Edits at the interface of an antibody Fv and an archaeal amidotransferase-domain protein

The target was the Asn/Gln amidotransferase domain-containing protein from ANME-1 cluster archaeon GoMg4, and the binder was an antibody Fv. Residue numbers run sequentially along each chain as shown.

Target sequence: MLLSASTRLHPQAIATVITENEAAVEDYQAGKKEALNFLGGQVMKHTRGRAEPKVVRTMLEERMRK

Starting design, heavy chain and then light chain: VH: EVQLVESGPALVKPTQTLTLTCSFSGFSLSTSDIDMSWIRQPPGKALEWLALIIYTALGDYITYSSSLKTRLTISKDTSKSQVVLTMTNMDPVDTATYYCARLLDDVVKNTLGFDLWGRGTLVTVSS VL: QPVLTQPPSASGTPGQRVTISCSGSSSNIGLKGVSWYQQVPGTAPKLLIYGNNERPSGVPDRFSGSKSATSASLAISGLQSEDEADYYCAAGEKKRPTELVFGGGTKLTVL

Structure prediction before any mutation:
Amino acid sequence: MLLSASTRLHPQAIATVITENEAAVEDYQAGKKEALNFLGGQVMKHTRGRAEPKVVRTMLEERMRK
Amino acid sequence: EVQLVESGPALVKPTQTLTLTCSFSGFSLSTSDIDMSWIRQPPGKALEWLALIIYTALGDYITYSSSLKTRLTISKDTSKSQVVLTMTNMDPVDTATYYCARLLDDVVKNTLGFDLWGRGTLVTVSS
Amino acid sequence: QPVLTQPPSASGTPGQRVTISCSGSSSNIGLKGVSWYQQVPGTAPKLLIYGNNERPSGVPDRFSGSKSATSASLAISGLQSEDEADYYCAAGEKKRPTELVFGGGTKLTVL
Repeated sequence: MLLSASTRLHPQAIATVITENEAAVEDYQAGKKEALNFLGGQVMKHTRGRAEPKVVRTMLEERMRK
Repeated sequence: EVQLVESGPALVKPTQTLTLTCSFSGFSLSTSDIDMSWIRQPPGKALEWLALIIYTALGDYITYSSSLKTRLTISKDTSKSQVVLTMTNMDPVDTATYYCARLLDDVVKNTLGFDLWGRGTLVTVSS
Repeated sequence: QPVLTQPPSASGTPGQRVTISCSGSSSNIGLKGVSWYQQVPGTAPKLLIYGNNERPSGVPDRFSGSKSATSASLAISGLQSEDEADYYCAAGEKKRPTELVFGGGTKLTVL
């Protein structure tokens, strides 16, 4: 459930991507840093390119911190 | 119009390394977001997925078939509009037609599929 | 062993409706659904159906797809002689959705 592009943080898209891609989250937490690229790409797709890649990276890193 | 063409050797001896190239026409990897996969099919047998490379705004992401992971390397050469697969330690059971294919990932419809295929290239592994 | 099970063969006569099943589990079929491919002997596979029942441009509407939590089905109505081919389903695992697994394939014979 992605709300309009009124927020540049897109927290619902990030939550959805984390929920839908458990293996990539597990890979990232196990040290496979490129799994973040995949997860960020999914967020960019869910936001139709409106999300800012640097913000997406930061938010994903925070949400997946062990 | 986008076309994919596989190229590589038709004959490989056991233990040798296979290198296959998927070449694009109609656009360039440097200007397009394309998710590309390698899939093989032994004669008379089922399709088998091998590897995937995904381009994202945050960087590339690569995955391999778990059973073949130690033998496979996939990469892209954006300057040549090519995706390359390397498979080490070839064996006669690896005889197959090798395809490259584009993965369509539609997150709105929550669907995946290979919507564009090359014609395939037959690789025979024999002494 | 394939995670997705298809019958090895199916048959029908022109004009009939034929279905081809793809049995899996809720961990692959239930989330992203399946895609279906037609392979005429000697040619590359061609995407017929993806998602629930999406057809790429150029695929006739007599091809349709459906799914349940653990299985999927390809239906071909108005069977024609040119439909004689191998048919494959594919689905991603819930944990690794982009790593598609193919079914074993079904050889369809048009009698």

The structures were modelled, and every effect on binding was judged by computation from how a structure prediction model rated the interface; nothing was measured.

The first mutant carried two heavy-chain edits, L58F and D105T, in the starting design, which was the first current lead. Leu58, in CDR-H2, lay against the target's Asn37, Gly40, Pro53 and Arg57 and made a backbone hydrogen bond to Arg57. Asp105, in CDR-H3, hydrogen-bonded to Gln42 and formed a salt bridge with Lys45. Introducing the pair was predicted to lower binding to the target, and the lead stood. Phe58 reached further, adding Gly41, Met44 and Val56, but Thr105 only grazed Lys45, and heavy-chain Asp35 lost its own salt bridge to that lysine. The likely cost was the loss of negative charge beside Lys45.

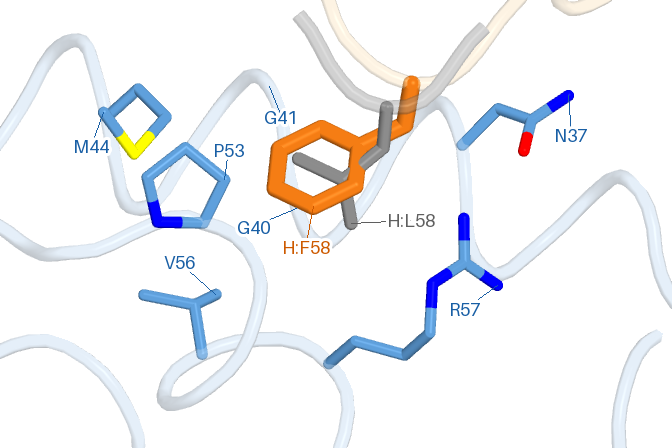
Close-up of heavy-chain L58F, with the old side chain in gray, the new one in orange and the target's Asn37, Gly40, Gly41, Met44, Pro53, Val56 and Arg57 in blue. Here and below, any dashes link polar atoms that lie close in one sampled model; the text goes by what most predictions agree on, which may be fewer bonds.

The next mutant combined heavy-chain G59T with light-chain R96T. Gly59, in CDR-H2, made only slight contact with the target's Asn37, whereas light-chain Arg96, in CDR-L3, lay against Ala23 and paired with Asp27. The short version for G59T with R96T: likely much worse binding. The lead was kept. Neither new residue could be placed reliably, so no new contacts can be described. Threonine has no charge with which to answer Asp27, which may account for part of the loss, but the share due to G59T is unknown.

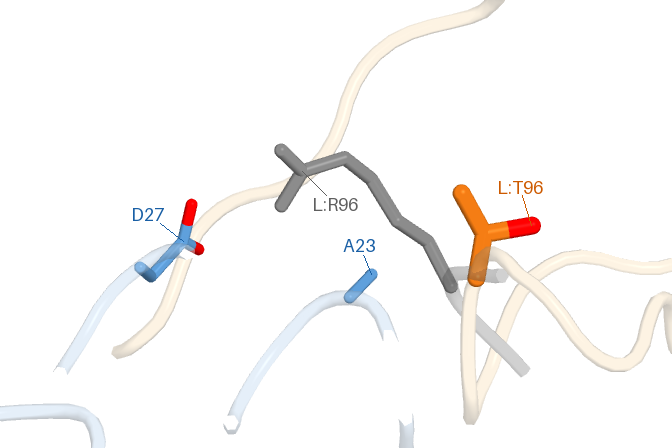
Close-up of light-chain R96T, with the target's Ala23 and Asp27.

Heavy-chain L58F then returned, this time with V107P in CDR-H3. Leu58 had the contacts already described, and Val107 touched the target's Lys45 and His46. When introduced into this binder, the two edits were predicted to improve binding to the target, and both were carried forward in a new current lead. Phe58 again covered the wider patch from Asn37 to Arg57, while Pro107 kept the contacts of the valine. Elsewhere in CDR-H3, Asp105 gained a backbone hydrogen bond to Lys45, Asp106 a salt bridge with Arg48, and Val108 contact with His46. The larger aromatic side chain at position 58 probably helped, though this mutant cannot separate it from the proline.

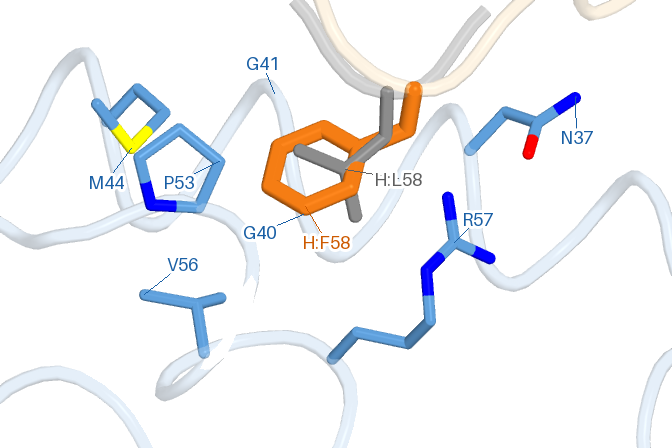
Close-up of heavy-chain L58F, with the target's Asn37, Gly40, Gly41, Met44, Pro53, Val56 and Arg57.

Heavy-chain Y61N and D106A followed. Tyr61, in CDR-H2, lay against the target's Glu34, Ala35 and Phe38; Asp106, in CDR-H3, held the recently gained salt bridge with Arg48. The variant behaved, by prediction, as a badly compromised binder, and the current lead was unchanged. Neither Asn61 nor Ala106 had a dependable position. The edits removed an aromatic ring and a negative charge, and either loss could plausibly have contributed.

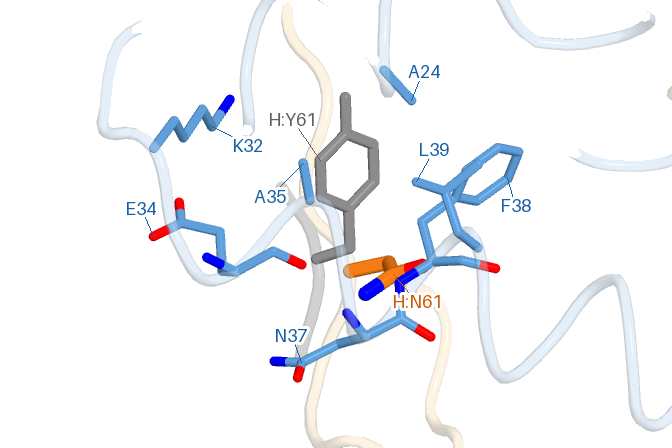
Close-up of heavy-chain Y61N laid onto the earlier design's pose, with the target's Ala24, Lys32, Glu34, Ala35, Asn37, Phe38 and Leu39.

Tyr61 was edited again, more conservatively, in a mutant carrying heavy-chain T56I and Y61F. Thr56 used its side chain to hydrogen-bond to the backbone of the target's Asn37 and also touched Gly41; Tyr61 had the contacts just given. With T56I and Y61F introduced, the prediction showed far looser binding, and neither edit was kept. Ile56 had no lasting contact with the target, and Phe61 retained Glu34 and Phe38 but not Ala35. Phe58 gained a backbone hydrogen bond to Arg57 but lost Gly41, while Asp105 exchanged its backbone hydrogen bond to Lys45 for side-chain contact. Isoleucine cannot form the hydrogen bond that threonine made, a probable part of the loss.

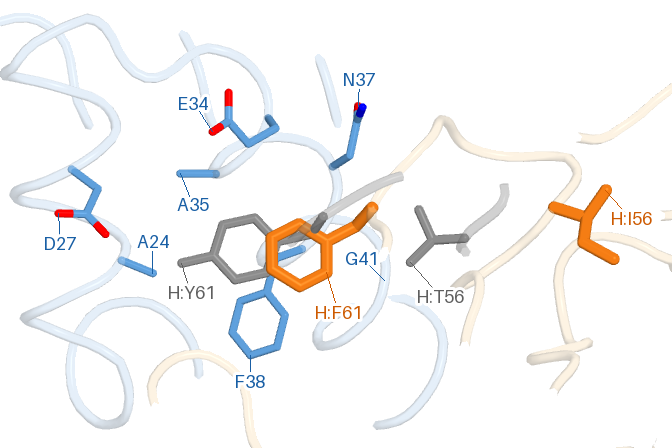
Close-up of heavy-chain Y61F and T56I, with the target's Ala24, Asp27, Glu34, Ala35, Asn37, Phe38 and Gly41.

The next mutant paired heavy-chain F58Y with D105L. Phe58 spanned the target's Asn37, Gly40, Gly41, Met44, Pro53, Val56 and Arg57, and Asp105 bonded to Gln42 and Lys45. Once both edits were in the sequence, affinity was expected to be much lower, and the lead stayed as it was. Tyr58 gained a hydrogen bond to the backbone of Pro53 but gave up Val56 and Arg57. Leu105 lay against Phe38 and Gln42, and the salt bridge between Asp106 and Arg48 disappeared. Leucine's lack of charge beside Lys45 is the simplest explanation, although the tyrosine may also have contributed.

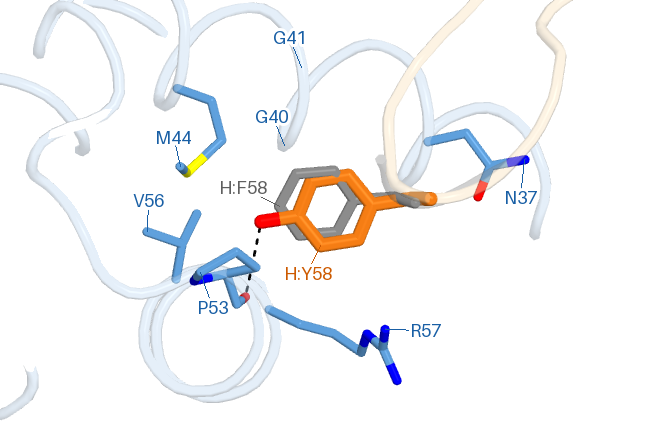
Close-up of heavy-chain F58Y, with the target's Asn37, Gly40, Gly41, Met44, Pro53, Val56 and Arg57.

Heavy-chain I54T and V108R came next. Ile54, in CDR-H2, touched the target's Phe38, and Val108, in CDR-H3, touched His46 and Arg48. Introducing these edits was predicted to lower binding to the target, so neither was carried forward. Thr54 made no stable contact in this model. Arg108 still reached His46 and Arg48, but it brought a positive charge close to the target's arginine, and Asp106 lost its salt bridge there. Repulsion between like charges is a reasonable inference, with any effect of I54T unresolved.

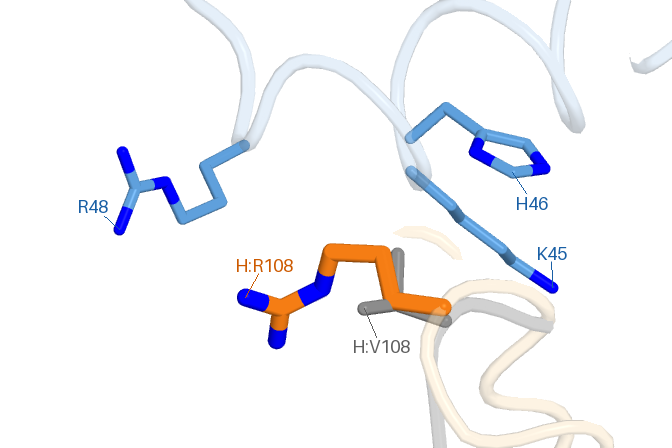
Close-up of heavy-chain V108R, with the target's Lys45, His46 and Arg48.

Then came heavy-chain D60F with light-chain K32R. Asp60, in CDR-H2, met the target through a backbone hydrogen bond to Asn37, and light-chain Lys32, in CDR-L1, made slight contact with Gln42. The short version for D60F with K32R: likely better binding. Both edits entered the new current lead. Phe60 kept the same backbone bond, light-chain Arg32 had no persistent contact, and heavy-chain Tyr61 gained contact with the target's own Lys32. These contacts do little to explain the improvement.

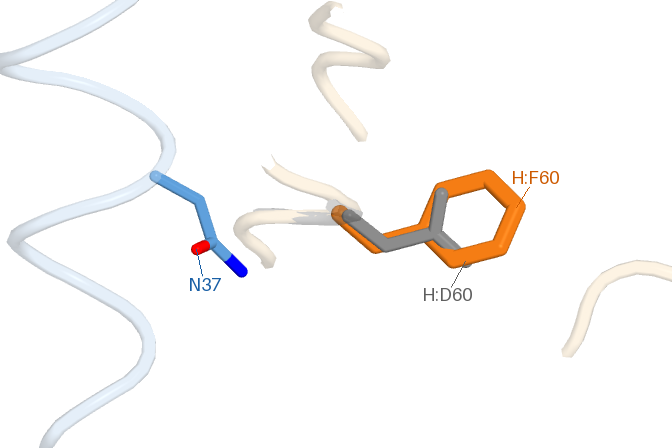
Close-up of heavy-chain D60F, with the target's Asn37.

Two light-chain CDR-L3 edits, K94R and T98I, were tried together. Lys94 lightly touched the target's Glu20 and Glu22, and Thr98 lay against Phe38. When introduced into this binder, the pair was predicted to have almost no effect on binding to the target, and the lead was retained without them. Arg94 still grazed Glu20, and Ile98 still met Phe38. The similar result probably reflects the unchanged charge at one position and the preserved contact at the other.

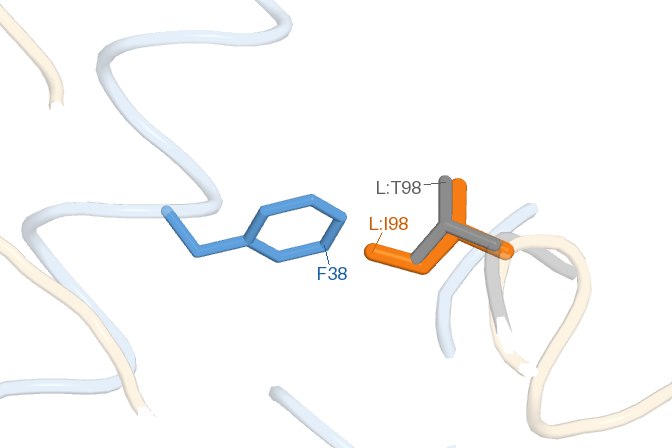
Close-up of light-chain T98I, with the target's Phe38.

Heavy-chain F58R was next combined with light-chain K95R. Phe58 had its broad set of contacts, while Lys95, in CDR-L3, shared a backbone-to-backbone hydrogen bond with the target's Ala23 and a salt bridge with Glu26. The variant behaved, by prediction, as a severely compromised binder and did not replace the lead. Arg58 kept only Asn37 from the former patch and sat near Arg57, another positive charge. Heavy-chain Thr56 and Phe60 also lost their hydrogen bonds to Asn37. Light-chain Arg95, by contrast, kept its earlier bonds and added a salt bridge with Glu22. The likelier fault was therefore the arginine at position 58, though the pair was not separated.

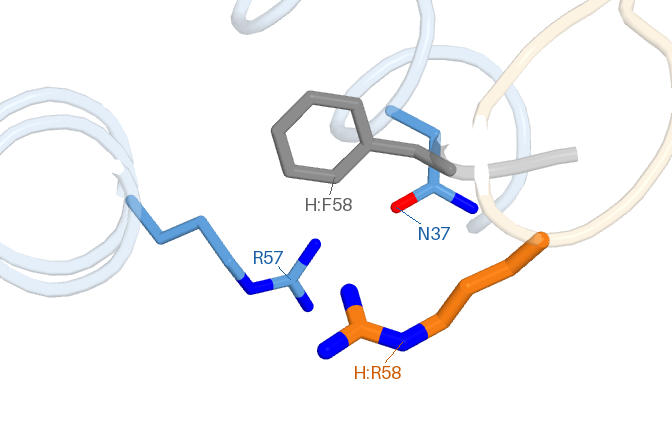
Close-up of heavy-chain F58R with the old binder laid onto the new pose, showing the target's Asn37 and Arg57.

Heavy-chain D105Y and light-chain K94H made up the following mutant. Asp105 held its hydrogen bond to the target's Gln42 and its salt bridge and backbone bond to Lys45; light-chain Lys94 touched Glu20 and Glu22 only lightly. With D105Y and K94H introduced, the prediction showed far looser binding, and the lead remained. Tyr105 kept the backbone bond to Lys45 and met Phe38, but the salt bridge was gone, as was that between Asp106 and Arg48. His94 touched the same two glutamates as before. The missing negative charge at position 105 again offers a likely reason.

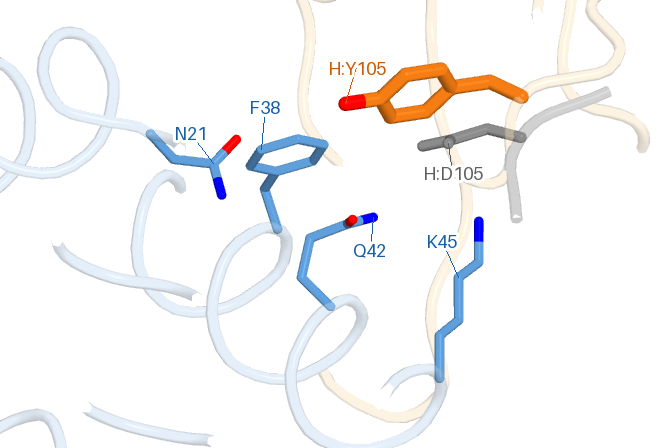
Close-up of heavy-chain D105Y, with the target's Asn21, Phe38, Gln42 and Lys45.

Heavy-chain I54T then reappeared, now alongside T56N. Ile54 touched the target's Phe38; Thr56 hydrogen-bonded to the backbone of Asn37 and lay against Asn37 and Gly41. Once both edits were in the sequence, affinity was expected to be higher, and they were carried into a new current lead. Thr54 still met Phe38, and Asn56 preserved the hydrogen bond while its other contacts fell away. Asparagine's polar side chain suits that bond, but the contacts do not show why the pair should surpass its predecessor.

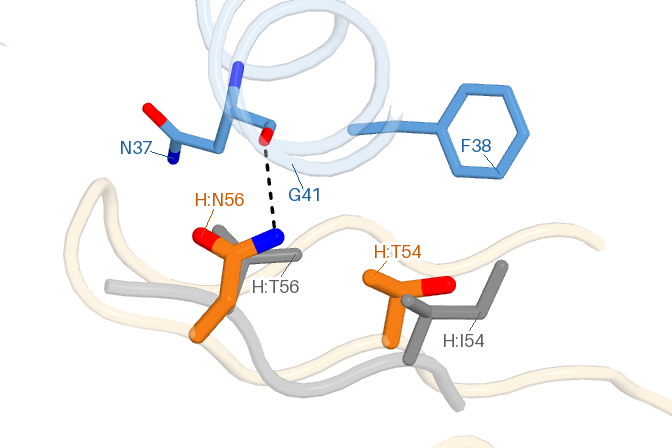
Close-up of heavy-chain T56N and I54T, with the target's Asn37, Phe38 and Gly41.

Heavy-chain F58L and G59Q were introduced next. Phe58 covered the patch from the target's Asn37 to Arg57, and Gly59 barely met Asn37. Introducing both was predicted to lower binding to the target sharply, and the lead held. Neither residue could be located with confidence, so the contacts cannot explain the fall. The smaller leucine and the much bulkier glutamine are both possible causes.

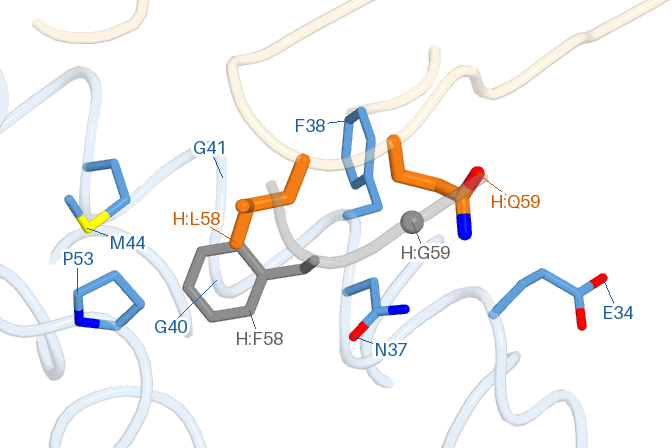
Close-up of heavy-chain F58L and G59Q, with the target's Glu34, Asn37, Phe38, Gly40, Gly41, Met44 and Pro53.

Gly59 changed once more in a mutant with heavy-chain G59Y and Y61V. The glycine made its usual slight contact, while Tyr61 hydrogen-bonded to the target's Asp27 and lay against Lys32, Glu34, Ala35 and Phe38. The short version for G59Y with Y61V: likely much worse binding. Neither edit was kept. Again, both new residues lacked a trustworthy placement. Valine has neither the ring nor the hydroxyl of tyrosine, a plausible source of loss, but the added bulk at position 59 could matter as well.

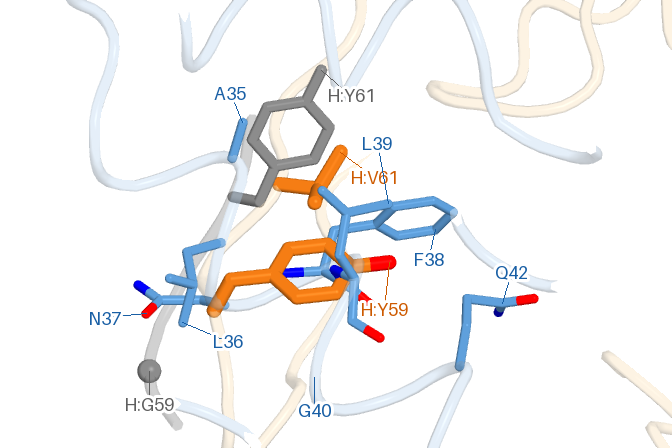
Close-up of heavy-chain Y61V and G59Y laid onto the earlier design's pose, with the target's Ala35, Leu36, Asn37, Phe38, Leu39, Gly40 and Gln42.

Light-chain P97E and T98V then altered CDR-L3. Pro97 lightly touched the target's Glu20 and Asn21, and Thr98 lightly touched Phe38. When introduced into this binder, they were predicted to impair binding to the target greatly, and the lead was unchanged. The whole pose shifted. Glu97 paired with the target's Lys32 but also lay close to Asp27, while Val98 touched Ala24 and Phe38. Heavy-chain Asp105 lost its bonds to Gln42 and Lys45. Repulsion between Glu97 and Asp27 may have contributed.

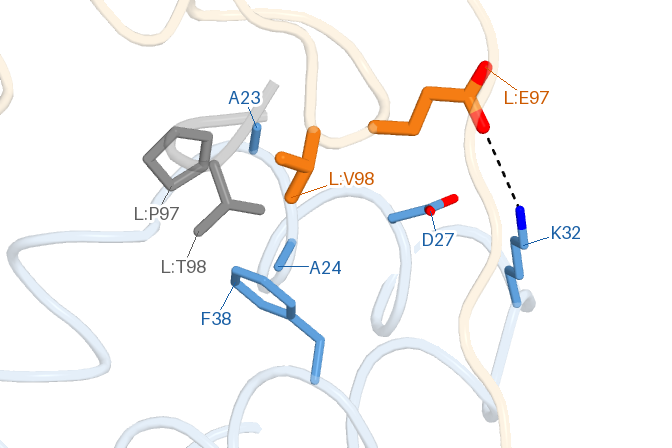
Close-up of light-chain P97E and T98V with the old binder laid onto the new pose, showing the target's Ala23, Ala24, Asp27, Lys32 and Phe38.

The last mutant joined heavy-chain F58L to F114Y. Phe58 had its familiar wide contacts, and Phe114, in CDR-H3, had no stable contact with the target. The variant behaved, by prediction, as a compromised binder, and neither edit was adopted. Leu58 returned to Asn37, Gly40, Pro53 and Arg57, with a backbone bond to Arg57, but lost Gly41, Met44 and Val56. Asp105 also lost its backbone bond to Lys45. Tyr114 remained without contact, so the smaller side chain at position 58 is the likelier cause.

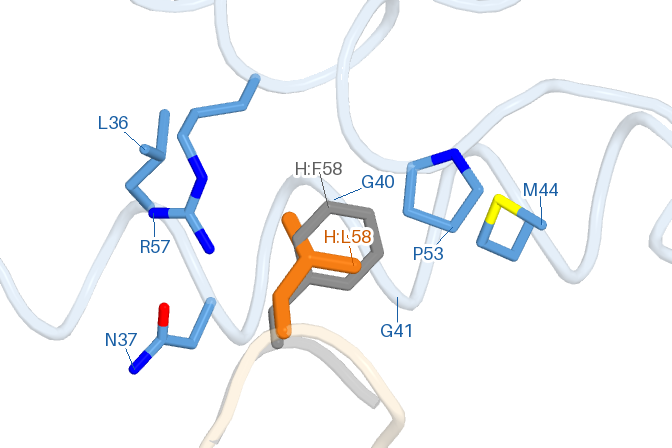
Close-up of heavy-chain F58L, with the target's Leu36, Asn37, Gly40, Gly41, Met44, Pro53 and Arg57.

The current lead at this point was the final design, carrying heavy-chain I54T, T56N, L58F, D60F and V107P and light-chain K32R. It was predicted to bind far better than the starting design.

Final design, heavy chain and then light chain: VH: EVQLVESGPALVKPTQTLTLTCSFSGFSLSTSDIDMSWIRQPPGKALEWLALITYNAFGFYITYSSSLKTRLTISKDTSKSQVVLTMTNMDPVDTATYYCARLLDDPVKNTLGFDLWGRGTLVTVSS VL: QPVLTQPPSASGTPGQRVTISCSGSSSNIGLRGVSWYQQVPGTAPKLLIYGNNERPSGVPDRFSGSKSATSASLAISGLQSEDEADYYCAAGEKKRPTELVFGGGTKLTVL

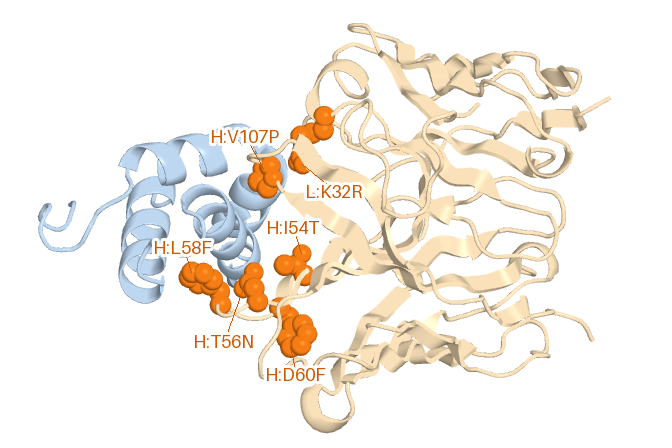
The whole final complex, with the target in pale blue, the binder in pale orange and the side chains that differ from the start as orange spheres.

For this target, the predictions favor a heavy chain that carries most of the interface. Position 58 calls for a broad, uncharged aromatic: phenylalanine covered the patch from Asn37 to Arg57 best, leucine covered less, and arginine came too near Arg57. Tyrosine there is less certain, since it was tried only with D105L. Position 61 favors tyrosine, which meets Asp27, Lys32, Glu34, Ala35 and Phe38, and position 56 a polar side chain able to bond to the backbone of Asn37.

In CDR-H3, position 105 favors aspartate opposite Gln42 and Lys45; threonine, leucine and tyrosine all accompanied losses. Asp106 suits Arg48, while a positive charge at position 108 is best avoided. On the light chain, positive residues at 95 and 96 suit Glu26 and Asp27, and an acidic residue at 97 appears risky. Positions 94 and 98 tolerated K94R and T98I together.

Some lessons remain tentative. Every replacement of heavy-chain Gly59 coincided with a large predicted loss, but always beside another edit. I54T accompanied both a worse and a better result, so its value seems to depend on its partners, and the separate contributions of V107P, D60F and light-chain K32R were never isolated.